An exposed protein sheet poses a double chemical problem: a partner must satisfy backbone hydrogen-bond donors and acceptors while fitting the mixed greasy and polar side chains around them. Here the sheet, with its flanking helices and loops, belongs to a serine/threonine-protein phosphatase from Thermospira aquatica, and the partner is an 86-residue minibinder. All structures and binding outcomes described here are computed, not measured.

Target sequence: MLDVSGHGVGAALVGFHLNFLTQQWIATRPLAEQNHLLEYVKWINAEMEQEYGQMGIFLSGIFGLCDEEKEQLHLISTGSPPPVVQTDSFHTIEIKNSLALGVISPANFSVNTLTTKTWKRIIFFTDGIYEIQTPSKEMLSIPGFLKILDKLEKDGLFSLVNLYNRIAKEYSYRFEDDVTIFMLEKKQ

Starting binder: RRVRFYRFRDSDGDERYVAFLLLSPNITVYLLHYDSDSGEISSARFDADDDEPDADNAELVDEVEAPAAPAAGGLLLFLLVRVRRR

Swaps name binder residues, and their contact partners are target residues. Each variant is built on the current lead, initially the starting binder.

## Variant 1

In N26L/Y30N/L79I, binder N26 originally hydrogen-bonds to target E68, Y30 meets L160 and M183 and hydrogen-bonds to E185, and L79 touches L18 and F63. In the prediction, the variant looks like a wash and is dropped. Both side-chain hydrogen bonds disappear, the backbone pairing survives, and I79 trades L18 for Y40. Gains and losses may cancel.

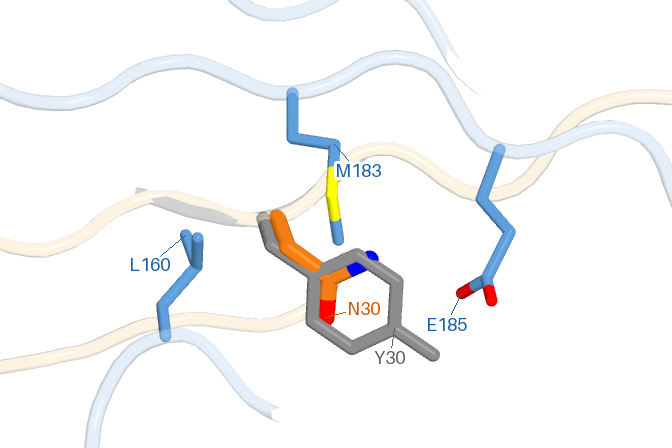
Y30N beside target L160, M183 and E185, with the old side chain gray, the new one orange and target residues blue. Dashes in these pictures mark polar contacts in a single prediction; a bond that most other predictions lack is treated as absent in the text.

## Variant 2

S36P replaces a loop serine that touches target D177 and bonds to D178 through both side chain and backbone. Predicted binding stays put, and so does the lead. Proline lies against both aspartates and makes a backbone hydrogen bond to R174, perhaps offsetting the lost bonds.

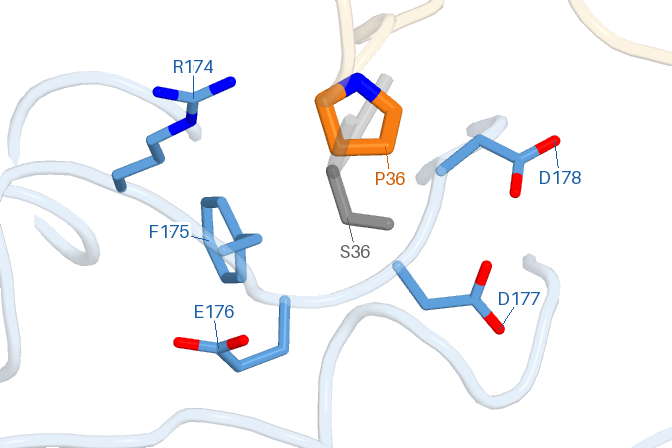
S36P beside target R174 through D178.

## Variant 3

In F20H/I41L/G73P, F20 on binder strand 2 rests on target F182, I41 touches Y164, and G73 grazes E68. The variant is predicted to bind better and becomes the current lead. H20 sits against helix residues L18, N19 and T22, hydrogen-bonding to the last two. L41 keeps Y164, while P73 has no lasting partner. A polar ring plausibly suits this partly polar helix face, although no swap is isolated.

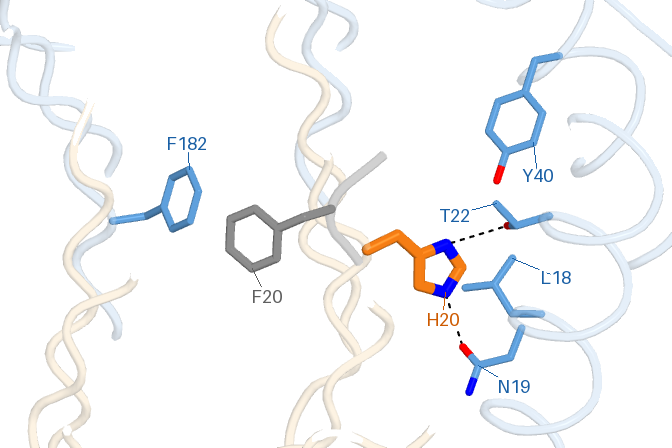
F20H with target L18, N19, T22, Y40 and F182.

## Variant 4

I27P/D37L replaces a strand 3 isoleucine lying against target E68, W119 and L184, and a loop aspartate with no regular contact. The predicted advantage goes to the current lead. The binder shifts position, P27 meets L2 instead, and binder V3 and F5 lose helix contacts. L37 remains unengaged. Proline lacks an amide hydrogen and may distort the strand.

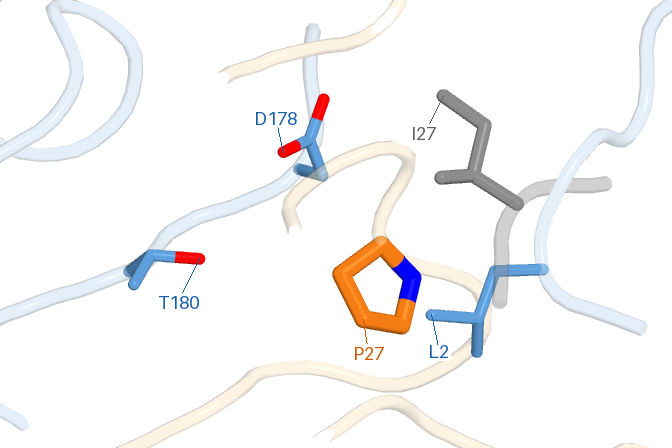
I27P with target L2, D178 and T180, the old binder overlaid on the new pose.

## Variant 5

L79I now comes alone, at a strand 6 leucine touching target Y40 and F63. In the model it looks like an improvement, and it is carried forward. Isoleucine has the same partners, so contacts do not explain the gain. Its beta-branched side chain may favor the strand conformation, a benefit possibly masked by the other swaps in variant 1.

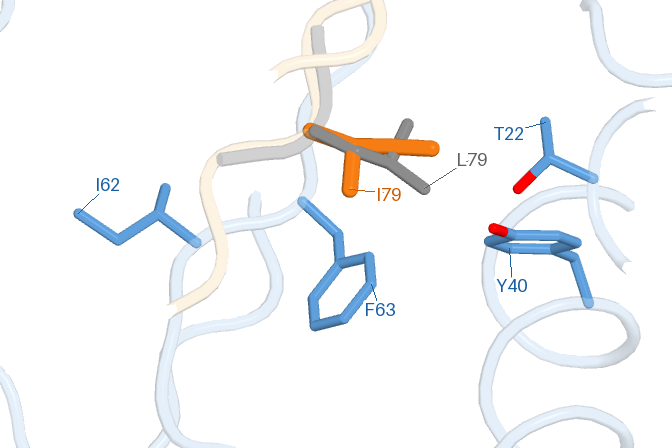
L79I with target T22, Y40, I62 and F63.

## Variant 6

In Y34F/A68S/R82Q, Y34 lies against target Y164 and F175, A68 has no stable partner, and R82 pairs with the S60 backbone and forms a salt bridge to D177. Computed binding goes down, so the lead stands. F34 keeps its contacts and S68 reaches R29 and P30, but Q82 retains only the backbone bond. Losing a positive charge beside this acidic loop is the likeliest cost.

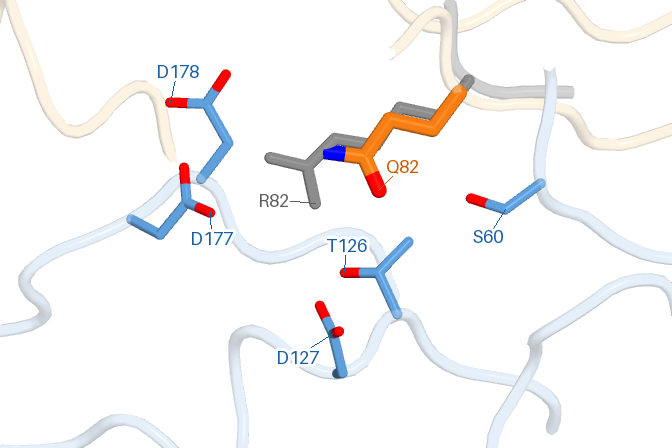
R82Q with target S60, T126, D127, D177 and D178.

## Variant 7

V18E/A68S/R85L changes a valine skimming target G15, L18 and N19, the unengaged A68, and an arginine loosely near V9 and M55 through F58. Modelled binding is judged worse, and the variant is discarded. E18 meets G15, S68 meets P30, and L85 meets S5 and G56, while binder H20 loses its close fit to T22. A carboxylate may suit this helix poorly, but the cause is unresolved.

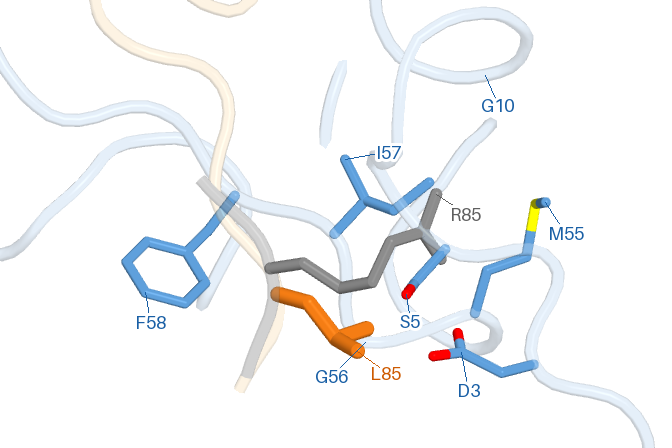
R85L with target D3, S5, G10 and M55 through F58.

## Variant 8

In L32K/V83E/R84Q, L32 nestles among target L160, V161, Y164 and I181, V83 among A11, V14 and L59, and R84 against F58. The predicted comparison favors the current lead. Of those side-chain partners, K32 keeps only L160, E83 leaves its own for I57, and Q84 preserves F58. Placing charges in two largely hydrophobic patches probably accounts for the decline.

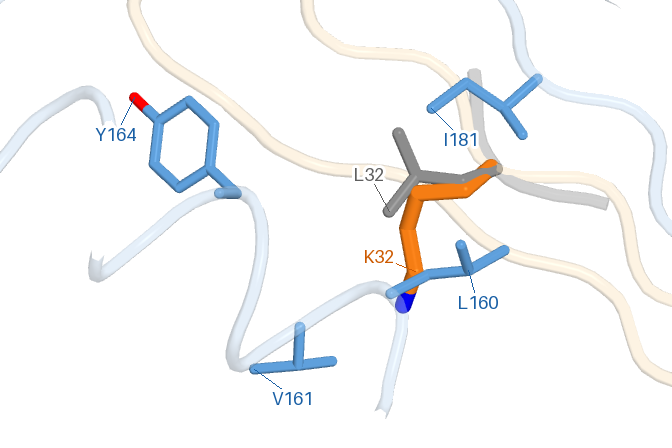
L32K with target L160, V161, Y164 and I181.

## Variant 9

Y30F removes just the hydroxyl from a strand 3 tyrosine that touches target L160 and M183 and hydrogen-bonds to E185. The prediction looks like a step backward, and tyrosine stays. Phenylalanine keeps the ring contacts and backbone pairing, which points to the missing E185 bond. Variant 1 loses that bond too yet ties, possibly because L79I compensates.

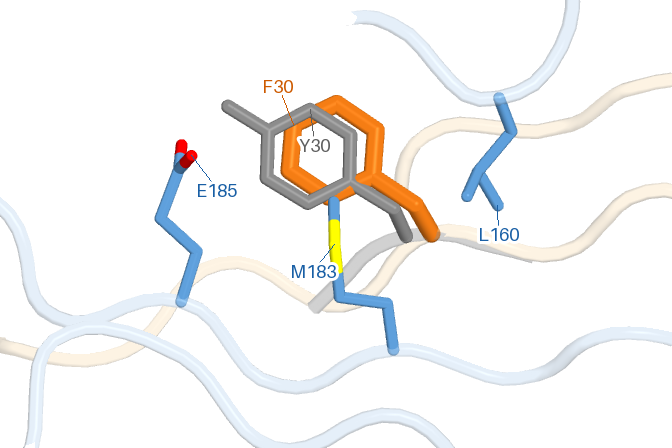
Y30F with target L160, M183 and E185.

## Variant 10

L76I/L77N alters adjacent strand 6 leucines, the first contacting target C66 and L184, the second L31 and L65. Predicted binding falls sharply, and neither swap is kept. I76 still pairs with C66 but loses L184, and N77 loses L65. Hydrophobic cover probably matters on both faces of this strand, and the benefit of isoleucine at position 79 may not transfer to its neighbors.

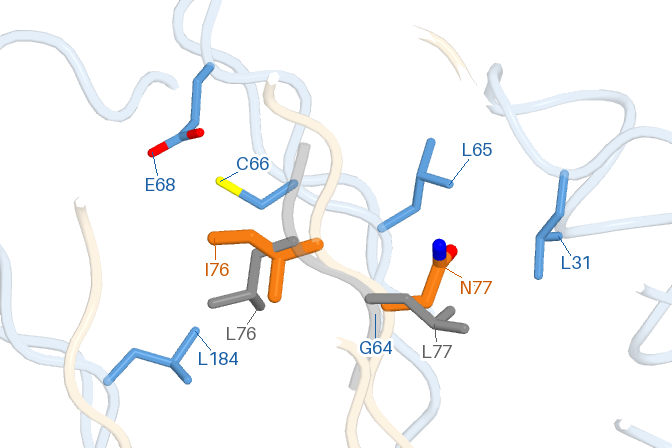
L76I/L77N with target L31, G64, L65, C66, E68 and L184.

## Variant 11

In H20Q/V29W/V83W, H20 touches target L18 and bonds to N19 and T22, V29 rests on F182 and L184, and V83 contacts A11, V14 and L59. Computed binding is judged far worse, leaving the lead unchanged. Q20 keeps its hydrogen bonds but loses L18. W29 keeps the valine's partners, and W83 adds G6, G10 and I57. The tryptophans may crowd sites suited to valine, though the contacts do not establish this.

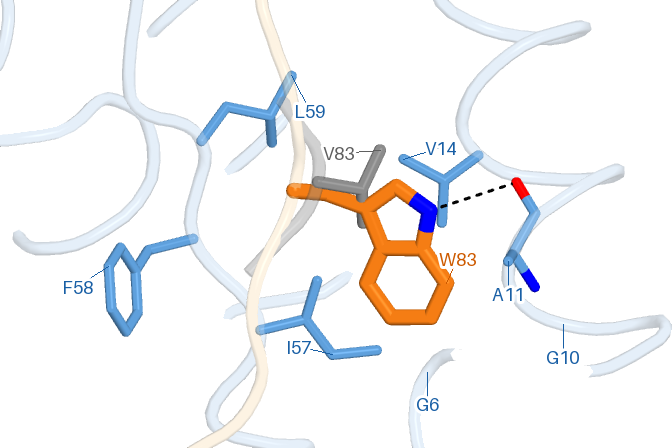
V83W with target G6, G10, A11, V14 and I57 through L59.

## Variant 12

E15K/S24R/S36N changes binder loops: E15 brushes target A11, S24 hydrogen-bonds to E68, and S36 to D178. The current lead holds a large predicted advantage and is retained. K15 stays peripheral, R24 only grazes E68 despite its opposite charge, and N36 keeps its backbone bond to D178 but not the side-chain one. Since S36P is tolerated, the lost E68 bond or the combination is more suspect than the missing hydroxyl at 36.

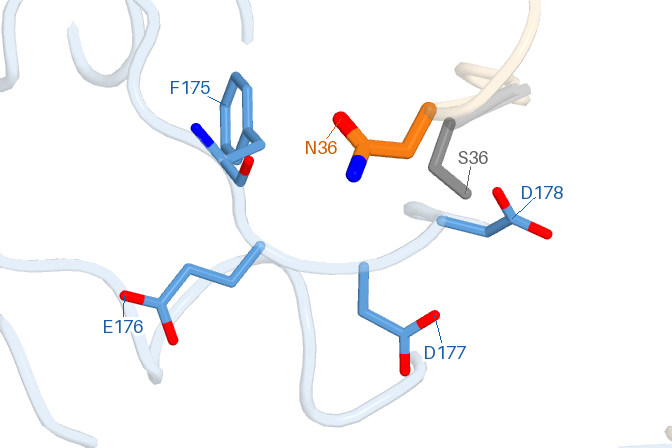
S36N with target F175 through D178.

## Variant 13

V61W enlarges a strand 5 valine that only skims target N19. In the model, this looks like a setback and is not kept. Tryptophan reaches G15 and F16, but binder H20 loses its hydrogen bond to T22 and binder L31 leaves T180. The bulky ring may gain contact by displacing better interactions nearby.

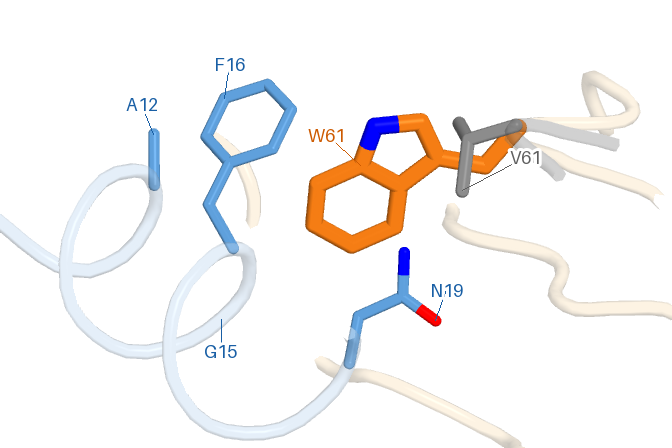
V61W with target A12, G15, F16 and N19.

## Variant 14

R16Y/P70S replaces a strand 2 arginine that brushes target A11 and a loop proline without a consistent partner. Predicted binding goes up, making this the current lead. Y16 has no persistent contact, whereas S70 hydrogen-bonds to the backbone of target L31, and binder R84 gains a bond to S60. Serine may anchor the loop, but the two swaps cannot be separated.

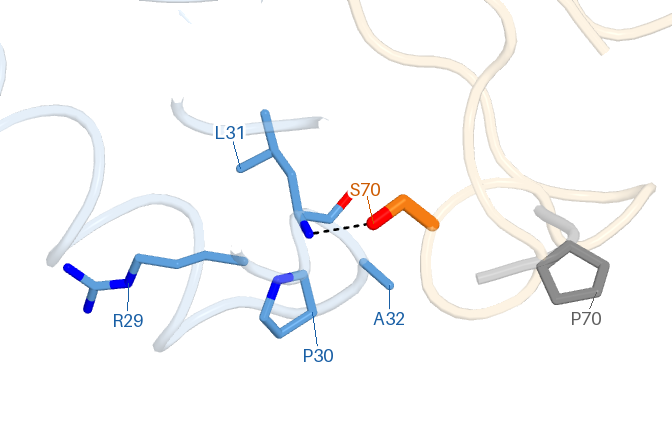
P70S with target R29 through A32, the old binder overlaid on the new pose.

## Variant 15

F78L shrinks a strand 6 phenylalanine surrounded by target I62, G64, L73, L75, F124, F182 and L184. Modelled binding is judged worse, so phenylalanine remains. Leucine keeps G64, F124 and F182 but no longer reaches the others, suggesting that it underfills a hydrophobic pocket.

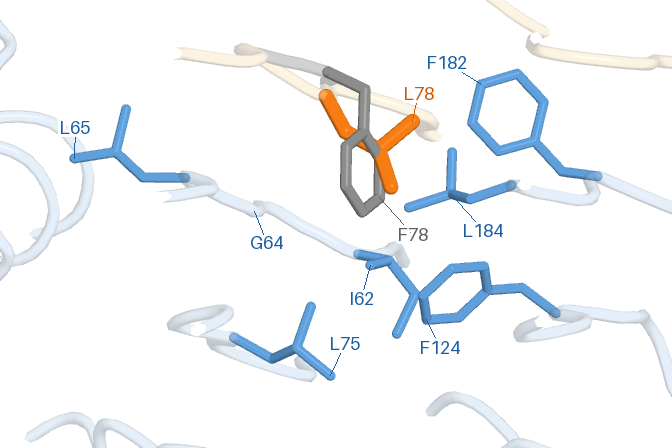
F78L with target I62, G64, L65, L75, F124, F182 and L184.

## The resulting design

The best design is variant 14, carrying R16Y/F20H/I41L/P70S/G73P/L79I. Its modelled interface is confident, and it is predicted to bind far better than the starting binder.

Final binder: RRVRFYRFRDSDGDEYYVAHLLLSPNITVYLLHYDSDSGELSSARFDADDDEPDADNAELVDEVEAPAASAAPGLLLFILVRVRRR

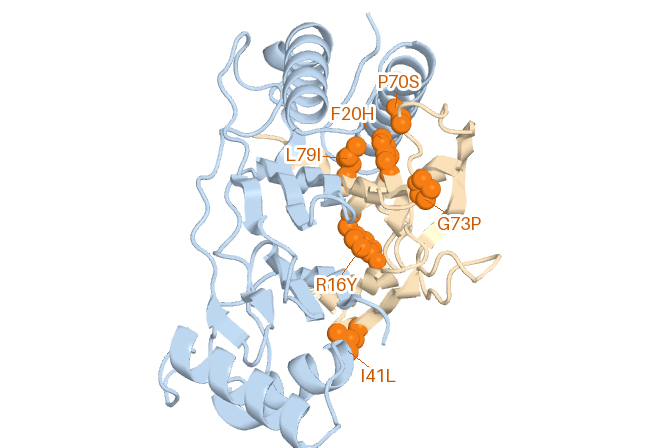
The final complex, with the target pale blue, the binder pale orange and side chains that differ from the start as orange spheres.

The predictions favor a binder that pairs backbones with two target segments: strand 3 along V179 to K187, and strand 6 with its adjoining loops along G56 to E68. Along these, they favor a large aromatic at binder position 78, isoleucine over leucine at 79, and tyrosine at 30 to reach target E185. Grouped swaps suggest, less firmly, keeping isoleucine at 27, leucines at 32, 76 and 77, and valines at 29 and 83.

Grouped swaps also support polar partners for the target's polar groups: histidine at binder position 20 for N19 and T22, serine at 24 for E68, serine at 70 for the L31 backbone, and arginine at 82 for D177 or D178. The predictions argue against proline in strand 3, charged or polar side chains in the hydrophobic patches, and tryptophan where valine already fits, even when it adds contact.